The target was an Hpt (histidine phosphotransfer) domain-containing protein from a Xanthomonadales bacterium, and the sequence used may represent just one domain of it. Its binding site lay on a helical surface near the C-terminus, where acidic side chains mixed with aromatic and polar ones. The binder was an antibody Fv, made of heavy chain (HC) and light chain (LC) variable domains.

Target sequence: MSTDQALLELYFESLANRRGELQRGWDELRTGVGDEATVQRIKNHLHQLAGSAGAYGFAGLGDAARTLELVCADWLGAESAARDDVDRFSRRSQGDFDELDYQLEFVLQRAASA

Starting antibody: VH: EVQLVESGGGLIQPGGSLRLSCAASGFILSLAGMSWVRQAPGKGLEWVSVIWDSGNINYADSVKGRFTISRDNSKNTLYLQMSSLRAEDTAVYYCARLYKGHLRYWGQGTMVTVSS VL: DIQMTQSPFTLSASVGDRVTITCRASQSIDNYLNWYQQKPGKAPKLLIYAANILKSGVPSRFSGSESGTDFTLTISSLQPEDFATYYCQQYYDGTFTFGQGTKVEIK

A model of the two together, with the target as the first chain:
């Protein structure tokens, strides 16, 4: 296996792991179990996705990650009294999360077929 | 980028048969639910058929027994085999990719005209 | 088949108006309802799914709600690009059924 192929496989493994972590964090928000630390953890995953996806040619994934990252950043940056509860935040942001998950599905399907 | 390109439309006489194709790129068609939706000129949308990622198939009552949805995974292509065509089957036929119960990406359609 | 009764069939409105479009399902469909927008000569575009989830990139002036078997699409302040035909669509029983559509026209 070439060095470039090994790096690409590690990237796909990291995406699969991030998809799992993102879904778990989002489920915590949807059920009201999560908190500010949950949103921060999700944002950190999205920041890394947005920073790397373009380099691998996955512009749609990068754009979806950046969109949801900004939504999380806005929530984290708001005064505590002005913040929605995490379950309400997740409901109004569900469309952005679903787009991200859709883009992750696309990329991971290509990895499986290679 | 996801692309869906329908083809195979045209003019056909009543009672005839026609096969529509929907070539998919940017995703693996066999791992996605896919649907055909049609629209008669100046009319609303009418669902025709769906094939789920599980392989389960459903048809609208208006086409049951006359139309068959299928896919060829080696060509990444969805098909609609239409038989016993009627004037009321005249429509633009769209293929669409399903995601969590909604038709998220649509092709631009292919026109089928059934006329004597 | 589950039938979707959409009203009105045609609606005349001005830019800035609040627009409301209703679909009624012939039976309970939970929240398994989508809304699509279609402009002439173009394929439909998804706006809202699961009754009230806005697709990413759709403006926040669009919203969906439900009450029993009645579903509502609302445009809070109509914009010039919103003049189009709107369709509801159920996906409850493994089939899909569209409403007949509502054409929103400029007054």
């Amino acid at each position: 296996m070439s060095t470039d192929q090994a790096l690409l496989e590690l990237y796909f493994e990291s995406l699969a792991n991030r998809r799992g972590e993102l879904q778990r964090g989002w489920d915590e928000l949807r059920t009201g179990v999560g908190d500010e630390a949950t949103v921060q953890r999700i944002k950190n995953h999205l920041h890394q996705l947005a920073g790397s996806a373009g380099a691998y040619g996955f512009a749609g994934l990068g754009d979806a990650a950046r969109t949801l990252e900004l939504v999380c950043a806005d929530w984290l940056g708001a005064e505590s009294a002005a913040r929605d509860d995490v379950d309400r935040f997740s409901r109004r942001s569900q469309g952005d999360f679903d787009e991200l998950d859709y883009q992750l599905e696309f990329v991971l399907q290509r990895a499986a077929s290679a | 980028e996801v692309q869906l390109v329908e083809s195979g439309g045209g003019l056909i006489q009543p009672g005839g048969s026609l096969r529509l194709s929907c070539a998919a790129s940017g995703f693996i068609l066999s791992l996605a639910g896919m649907s055909w939706v049609r629209q008669a000129p100046g009319k609303g949308l009418e669902w025709v058929s769906v094939i789920w990622d599980s392989g389960n198939i459903n048809y609208a009552d208006s086409v049951k027994g006359r139309f068959t949805i299928s896919r060829d995974n080696s060509k990444n292509t969805l098909y609609l085999q239409m038989s016993s065509l009627r004037a009321e089957d005249t429509a633009v036929y769209y293929c669409a990719r399903l995601y969590k119960g909604h038709l998220r990406y649509w092709g631009q359609g292919t026109m089928v005209t059934v006329s004597s | 088949d589950i039938q979707m009764t959409q009203s009105p069939f045609t609606l005349s409105a001005s830019v800035g108006d609040r627009v409301t479009i209703t679909c009624r399902a012939s039976q309970s469909i939970d929240n398994y309802l989508n809304w699509y927008q279609q402009k002439p000569g173009k394929a439909p575009k998804l706006l809202i799914y699961a009754a009230n989830i806005l697709k990413s990139g759709v403006p926040s002036r669009f919203s969906g709600s439900e009450s029993g078997t009645d579903f509502t699409l609302t445009i809070s302040s109509l914009q010039p690009e919103d003049f189009a035909t709107y369709y509801c669509q159920q996906y409850y029983d493994g089939t899909f059924t569209f409403g007949q559509g509502t054409k929103v026209e400029i007054k």

Every structure and outcome here was computed, and no affinity was measured. Residues are numbered sequentially along each chain, not by an antibody numbering scheme. Antibody residues are marked HC or LC, and unmarked residues belong to the target. Each variant was built on the running best and compared with it.

The first variant combined HC Gly26Trp in CDR-H1 with HC Tyr105Lys in CDR-H3. The glycine had only grazed Phe106, while the tyrosine had rested against Tyr102. HC Gly26Trp with HC Tyr105Lys — predicted call: better. The tryptophan packed against Arg110, and the lysine kept only a faint contact with Tyr102. HC Arg97 switched its hydrogen bond from Tyr102 to Gln109, which also bonded to the backbone of HC Leu31. A broad indole ring suits the long side chain of arginine and may have helped, although the two mutations were not separated. Both were carried forward.

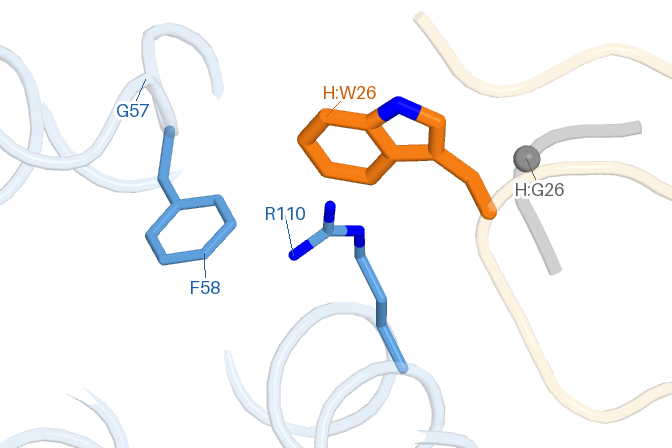
HC Gly26Trp is shown near Gly57, Phe58 and Arg110, with the old side chain in gray, the new one in orange and target residues in blue. Each close-up shows one of several predicted models, with close polar atoms joined by dashes; some don't hold up in repeat predictions, and the text doesn't count them.

Next came HC Tyr99Asp and HC Arg104Glu, both in CDR-H3. The tyrosine had packed against Asp98, Asp101, Tyr102 and Glu105 and hydrogen-bonded to Asp101. The arginine had formed a salt bridge with Glu99 and leaned on Tyr102. According to the prediction, this variant bound the target far worse than the running best. It could not be placed reliably on the target, plausibly because two new carboxylates would face an already acidic surface.

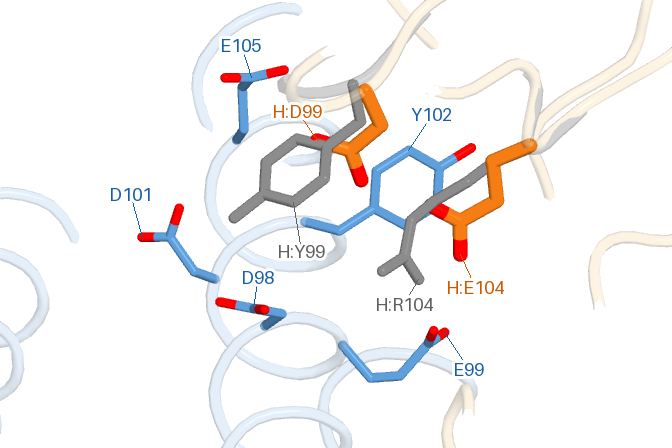
HC Tyr99Asp and HC Arg104Glu are overlaid on the earlier design's pose, beside Asp98, Glu99, Asp101, Tyr102 and Glu105.

HC Leu31Ile in CDR-H1 was paired with LC Ser56Gly in CDR-L2. The leucine had met Gln109 through packing and a backbone hydrogen bond, while the serine had hydrogen-bonded to Asp96 and sat against Asp96 and Glu99. Against the target, the pair made for a worse predicted binder. The isoleucine still touched Gln109 but without the backbone bond, and the glycine, having no hydroxyl, merely brushed its neighbors. Either lost bond could have contributed.

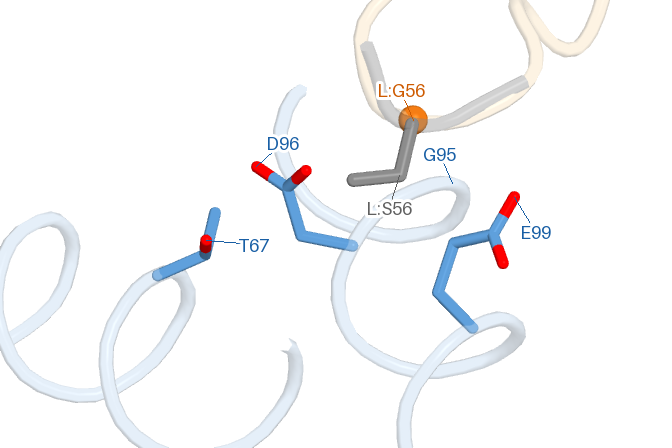
LC Ser56Gly is shown with Thr67, Gly95, Asp96 and Glu99.

LC Ser56Lys, on its own, replaced the same serine that bonded to Asp96. LC Ser56Lys — computed call: worse. The lysine lay against Glu99 without forming a salt bridge, the bond to Asp96 disappeared, and neighboring LC Lys55 lost its own salt bridge to Glu99. A positive charge near acidic residues was apparently no substitute for a short, well-placed hydroxyl.

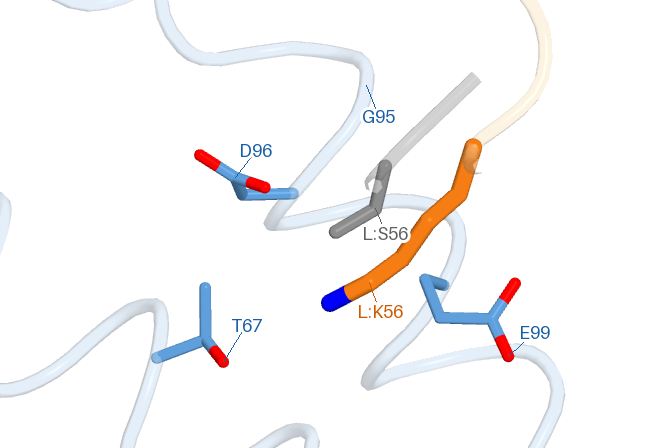
LC Ser56Lys is drawn beside Thr67, Gly95, Asp96 and Glu99.

HC Tyr99Leu and HC Arg104Met put aliphatic side chains in place of the tyrosine bonded to Asp101 and the arginine paired with Glu99. The prediction had this variant binding far worse than the running best. No dependable binding pose emerged. Neither mutation added negative charge, so giving up the aromatic ring and the polar bonds of these two residues seemed damaging enough without any repulsion.

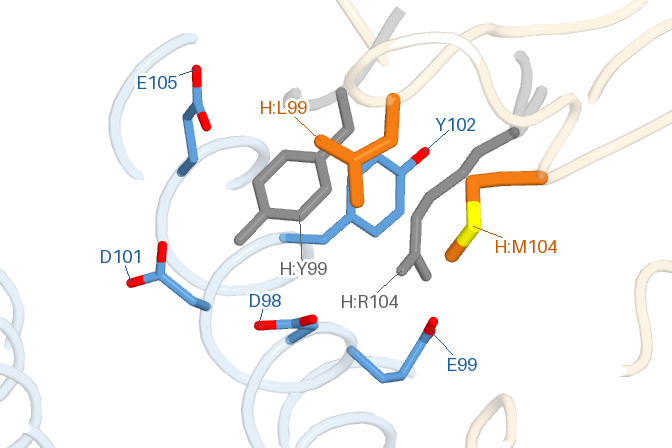
HC Tyr99Leu and HC Arg104Met appear with Asp98, Glu99, Asp101, Tyr102 and Glu105.

HC Trp26Gly restored the original CDR-H1 residue, alongside HC His102Ile in CDR-H3. The tryptophan had packed against Arg110, whereas the histidine had no consistent contact with the target. In the model, these mutations made for a far worse binder. The glycine scarcely reached Phe106 and Arg110, and the isoleucine made no lasting contact. HC Tyr99 also lost touch with Glu105, and LC Lys55 lost its salt bridge. The result fitted a useful role for the tryptophan, though the isoleucine might also have disturbed CDR-H3.

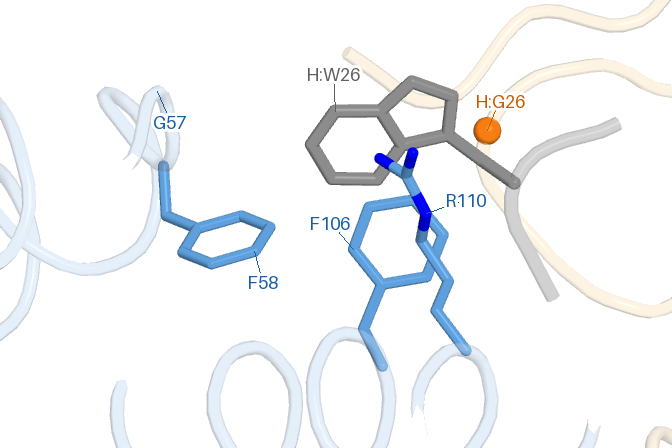
HC Trp26Gly is shown near Gly57, Phe58, Phe106 and Arg110.

HC Arg104Glu was then made alone, reversing the charge of the residue that contacted Glu99 and Tyr102. HC Arg104Glu — predicted call: far worse. The model found no convincing pose, so this mutation was sufficient to undermine the predicted complex even with HC Tyr99 intact. The likely cause was that an attraction to Glu99 had become a repulsion, with Asp98 also close by.

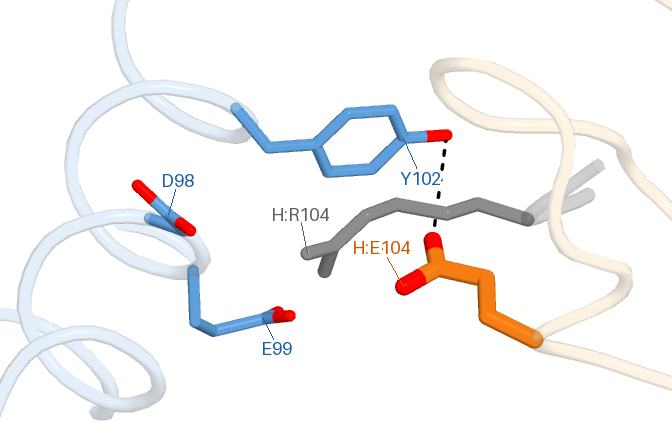
HC Arg104Glu is drawn with Asp98, Glu99 and Tyr102.

HC Arg104Trp was combined with LC Ile53Val in CDR-L2. The arginine had supplied the salt bridge to Glu99 and contact with Tyr102, and the isoleucine had rested on Gln94. According to the prediction, the variant bound far better than the running best. The tryptophan packed against both Asp98 and Tyr102 and hydrogen-bonded to Glu99, while the valine preserved the Gln94 contact. HC Gln3 took over from HC Val2 against Phe106. An indole offers a wide surface together with a hydrogen-bond donor, which may have outweighed the lost charge, though a contribution from the valine could not be excluded. Both mutations joined the running best.

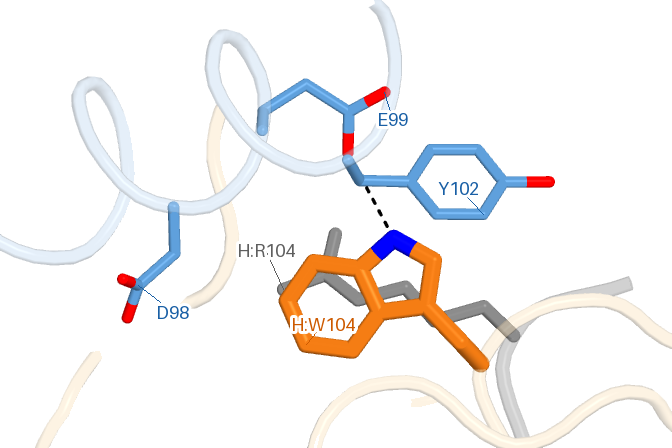
HC Arg104Trp is shown beside Asp98, Glu99 and Tyr102.

LC Tyr49Leu changed a framework residue that had both packed against Asp98 and hydrogen-bonded to it. Against the target, LC Tyr49Leu was expected to make for a worse binder. The leucine hardly reached Asp98, and HC Trp26, some distance away, lost a contact with Phe58. Being shorter and lacking a hydroxyl, leucine probably could not fill either of the tyrosine's roles.

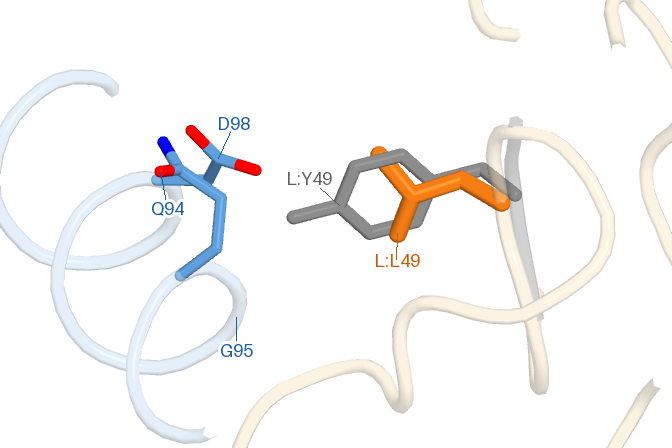
LC Tyr49Leu appears with Gln94, Gly95 and Asp98.

LC Tyr49Phe altered that same partner of Asp98, together with HC Phe27Arg in CDR-H1, where the phenylalanine had packed against Phe106 and Gln109. HC Phe27Arg with LC Tyr49Phe — modelled call: worse. The arginine left those partners and only skimmed Ser113 and Ala114. LC Phe49 packed against Gly95 and Asp98 but could not form the hydrogen bond. Both replacements of LC Tyr49 thus pointed to its hydroxyl, although here the lost aromatic contact with Phe106 could also explain the decline.

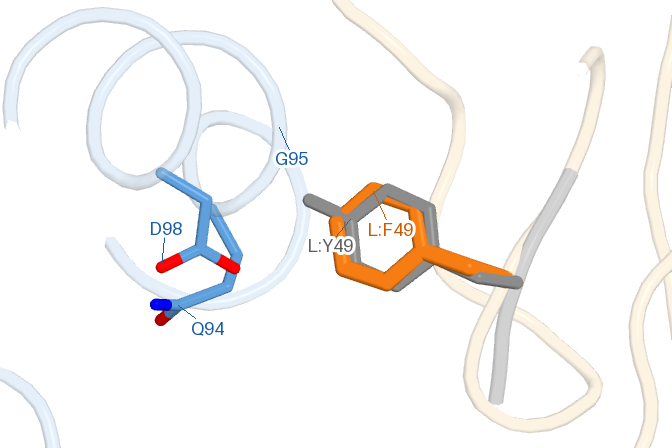
LC Tyr49Phe is drawn near Gln94, Gly95 and Asp98.

HC Leu31Phe enlarged a residue lying against Gln109, while HC Trp104Arg put arginine back where the tryptophan had contacted Asp98, Glu99 and Tyr102. This variant was predicted to bind far worse than the running best. The phenylalanine reached Ala112 as well as Gln109, to which its backbone bonded. The arginine regained the Glu99 salt bridge but did not cover Asp98. This supported the idea that tryptophan's broader packing mattered more than the charge, with the caveat that the phenylalanine might have carried its own cost.

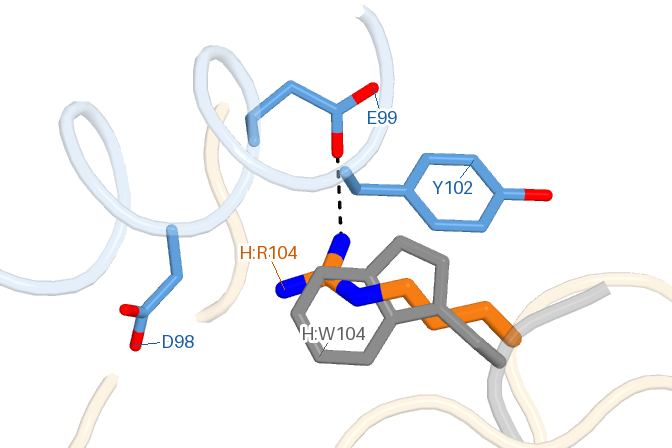
HC Trp104Arg is shown with Asp98, Glu99 and Tyr102.

HC Gly101Asp added a side chain at a CDR-H3 position that had no persistent contact with the target. In the calculation, HC Gly101Asp made for a better binder. The aspartate made no stable contact either, and HC Trp26 lost its touch on Phe58, so the contacts did not explain the gain. Replacing a flexible glycine may have steadied the loop, but that remained a guess. The mutation was carried forward.

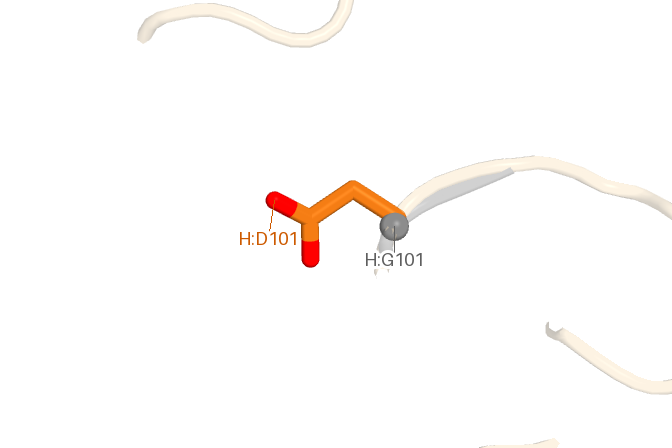
HC Gly101Asp is shown with no target residue close enough to be drawn.

HC Ile28Tyr in CDR-H1 came with HC Arg97Phe in CDR-H3. The isoleucine had touched Ser113. The arginine had packed against Tyr102, formed a salt bridge with Glu105 and hydrogen-bonded to Gln109. HC Ile28Tyr with HC Arg97Phe — predicted call: worse. The tyrosine gained packing and a hydrogen bond to the backbone of Ala112, but the phenylalanine retained only the Tyr102 contact. HC Leu31 also lost its backbone bond to Gln109. The lost polar network probably outweighed the additions at the edge of the site.

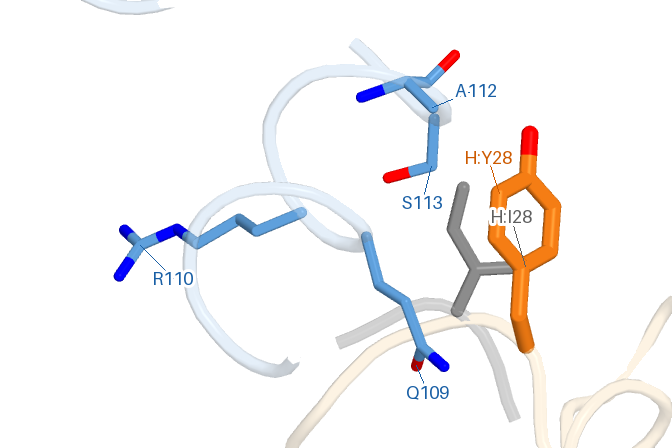
HC Ile28Tyr is drawn beside Gln109, Arg110, Ala112 and Ser113.

LC Ser56Arg placed a long, basic side chain where the serine had bonded to Asp96 and touched Glu99. According to the prediction, the LC Ser56Arg variant bound worse than the running best. The arginine stayed against Glu99 and reached out to hydrogen-bond with Thr67 and the backbone of Asp63, but it abandoned Asp96. New bonds from a flexible side chain apparently did not repay the loss of the serine's close one.

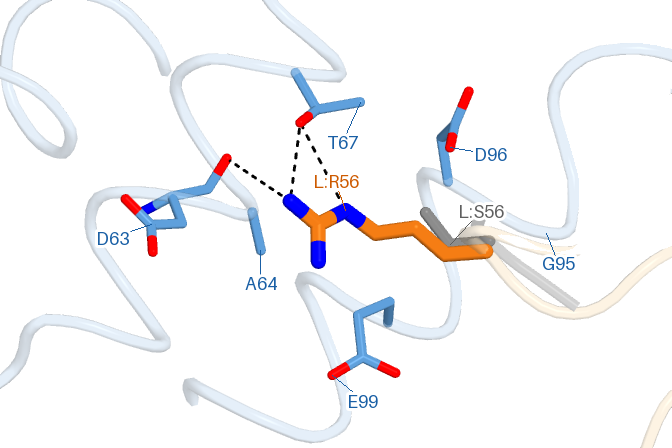
LC Ser56Arg is shown with Asp63, Ala64, Thr67, Gly95, Asp96 and Glu99.

HC Phe27Leu and HC Tyr99Ile exchanged two aromatic residues for aliphatic ones. The phenylalanine had packed against Phe106, and the tyrosine had spanned Asp98 to Glu105 while bonding to Asp101. Against the target, the two made for a far worse predicted binder. The pose could not be determined with confidence, as with every variant that replaced HC Tyr99. This suggested that the tyrosine anchored the interface, although it was never mutated alone.

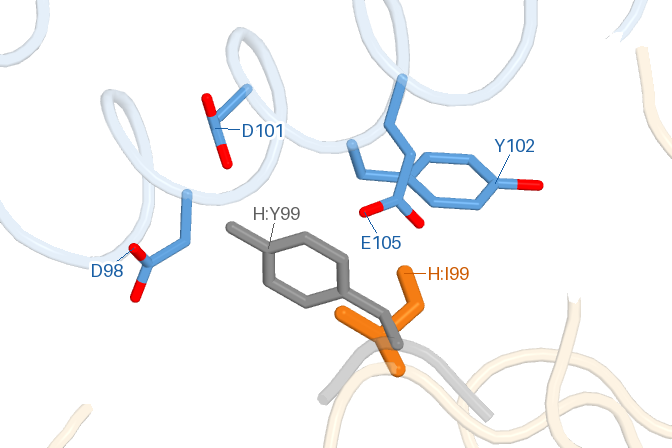
HC Tyr99Ile is overlaid on the earlier design's pose, beside Asp98, Asp101, Tyr102 and Glu105.

HC Leu31His and LC Ser56Pro changed the leucine that met Gln109 and the serine that bonded to Asp96. HC Leu31His with LC Ser56Pro — computed call: far worse. The histidine preserved both the packing and the backbone bond with Gln109. The proline lay against Gly95 and Glu99 but offered Asp96 no hydrogen bond. LC Lys55 lost its salt bridge, and HC Tyr99 its contact with Glu105. The proline was the likelier cause, since it also restricts the backbone, but the histidine's share was unknown.

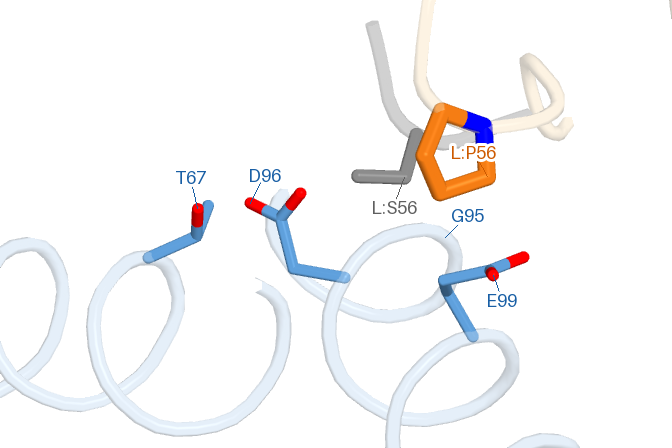
LC Ser56Pro appears with Thr67, Gly95, Asp96 and Glu99.

The best design overall carried HC Gly26Trp, HC Gly101Asp, HC Arg104Trp, HC Tyr105Lys and LC Ile53Val. It was predicted to bind far better than the starting antibody, with a confidently modelled interface.

Final antibody: VH: EVQLVESGGGLIQPGGSLRLSCAASWFILSLAGMSWVRQAPGKGLEWVSVIWDSGNINYADSVKGRFTISRDNSKNTLYLQMSSLRAEDTAVYYCARLYKDHLWKWGQGTMVTVSS VL: DIQMTQSPFTLSASVGDRVTITCRASQSIDNYLNWYQQKPGKAPKLLIYAANVLKSGVPSRFSGSESGTDFTLTISSLQPEDFATYYCQQYYDGTFTFGQGTKVEIK

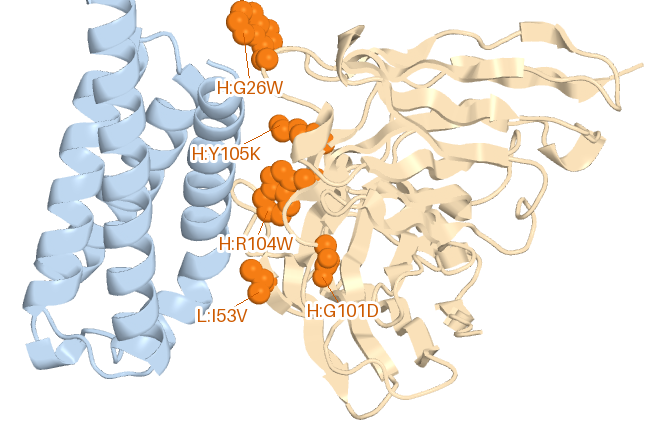
The whole final complex is shown with the target in pale blue, the antibody in pale orange and the side chains that differ from the start as orange spheres.

For this target, the predictions favored aromatic side chains with hydrogen-bond donors over the acidic stretch around Tyr102. HC Tyr99 covered that stretch and bonded to Asp101, LC Tyr49 bonded to Asp98, and HC Trp104 packed against Asp98 and Tyr102, although its bond to Glu99 was absent from the final model. Farther along, the preferred designs had aromatic rings at HC 26 and HC 27, against Phe106 and Arg110, and kept HC Leu31 against Gln109.

Positive charge was favored where it had a definite partner, as with HC Arg97 at Glu105 and LC Lys55 at Glu99. Asp96 was best served by the small hydroxyl of LC Ser56. The predictions argued against long basic residues at LC 56, against stripping the ring or hydroxyl from the interface tyrosines, and against acidic residues facing the target's carboxylates, especially at HC 104. Aspartate was nevertheless favored at HC 101, which lay away from the target's surface.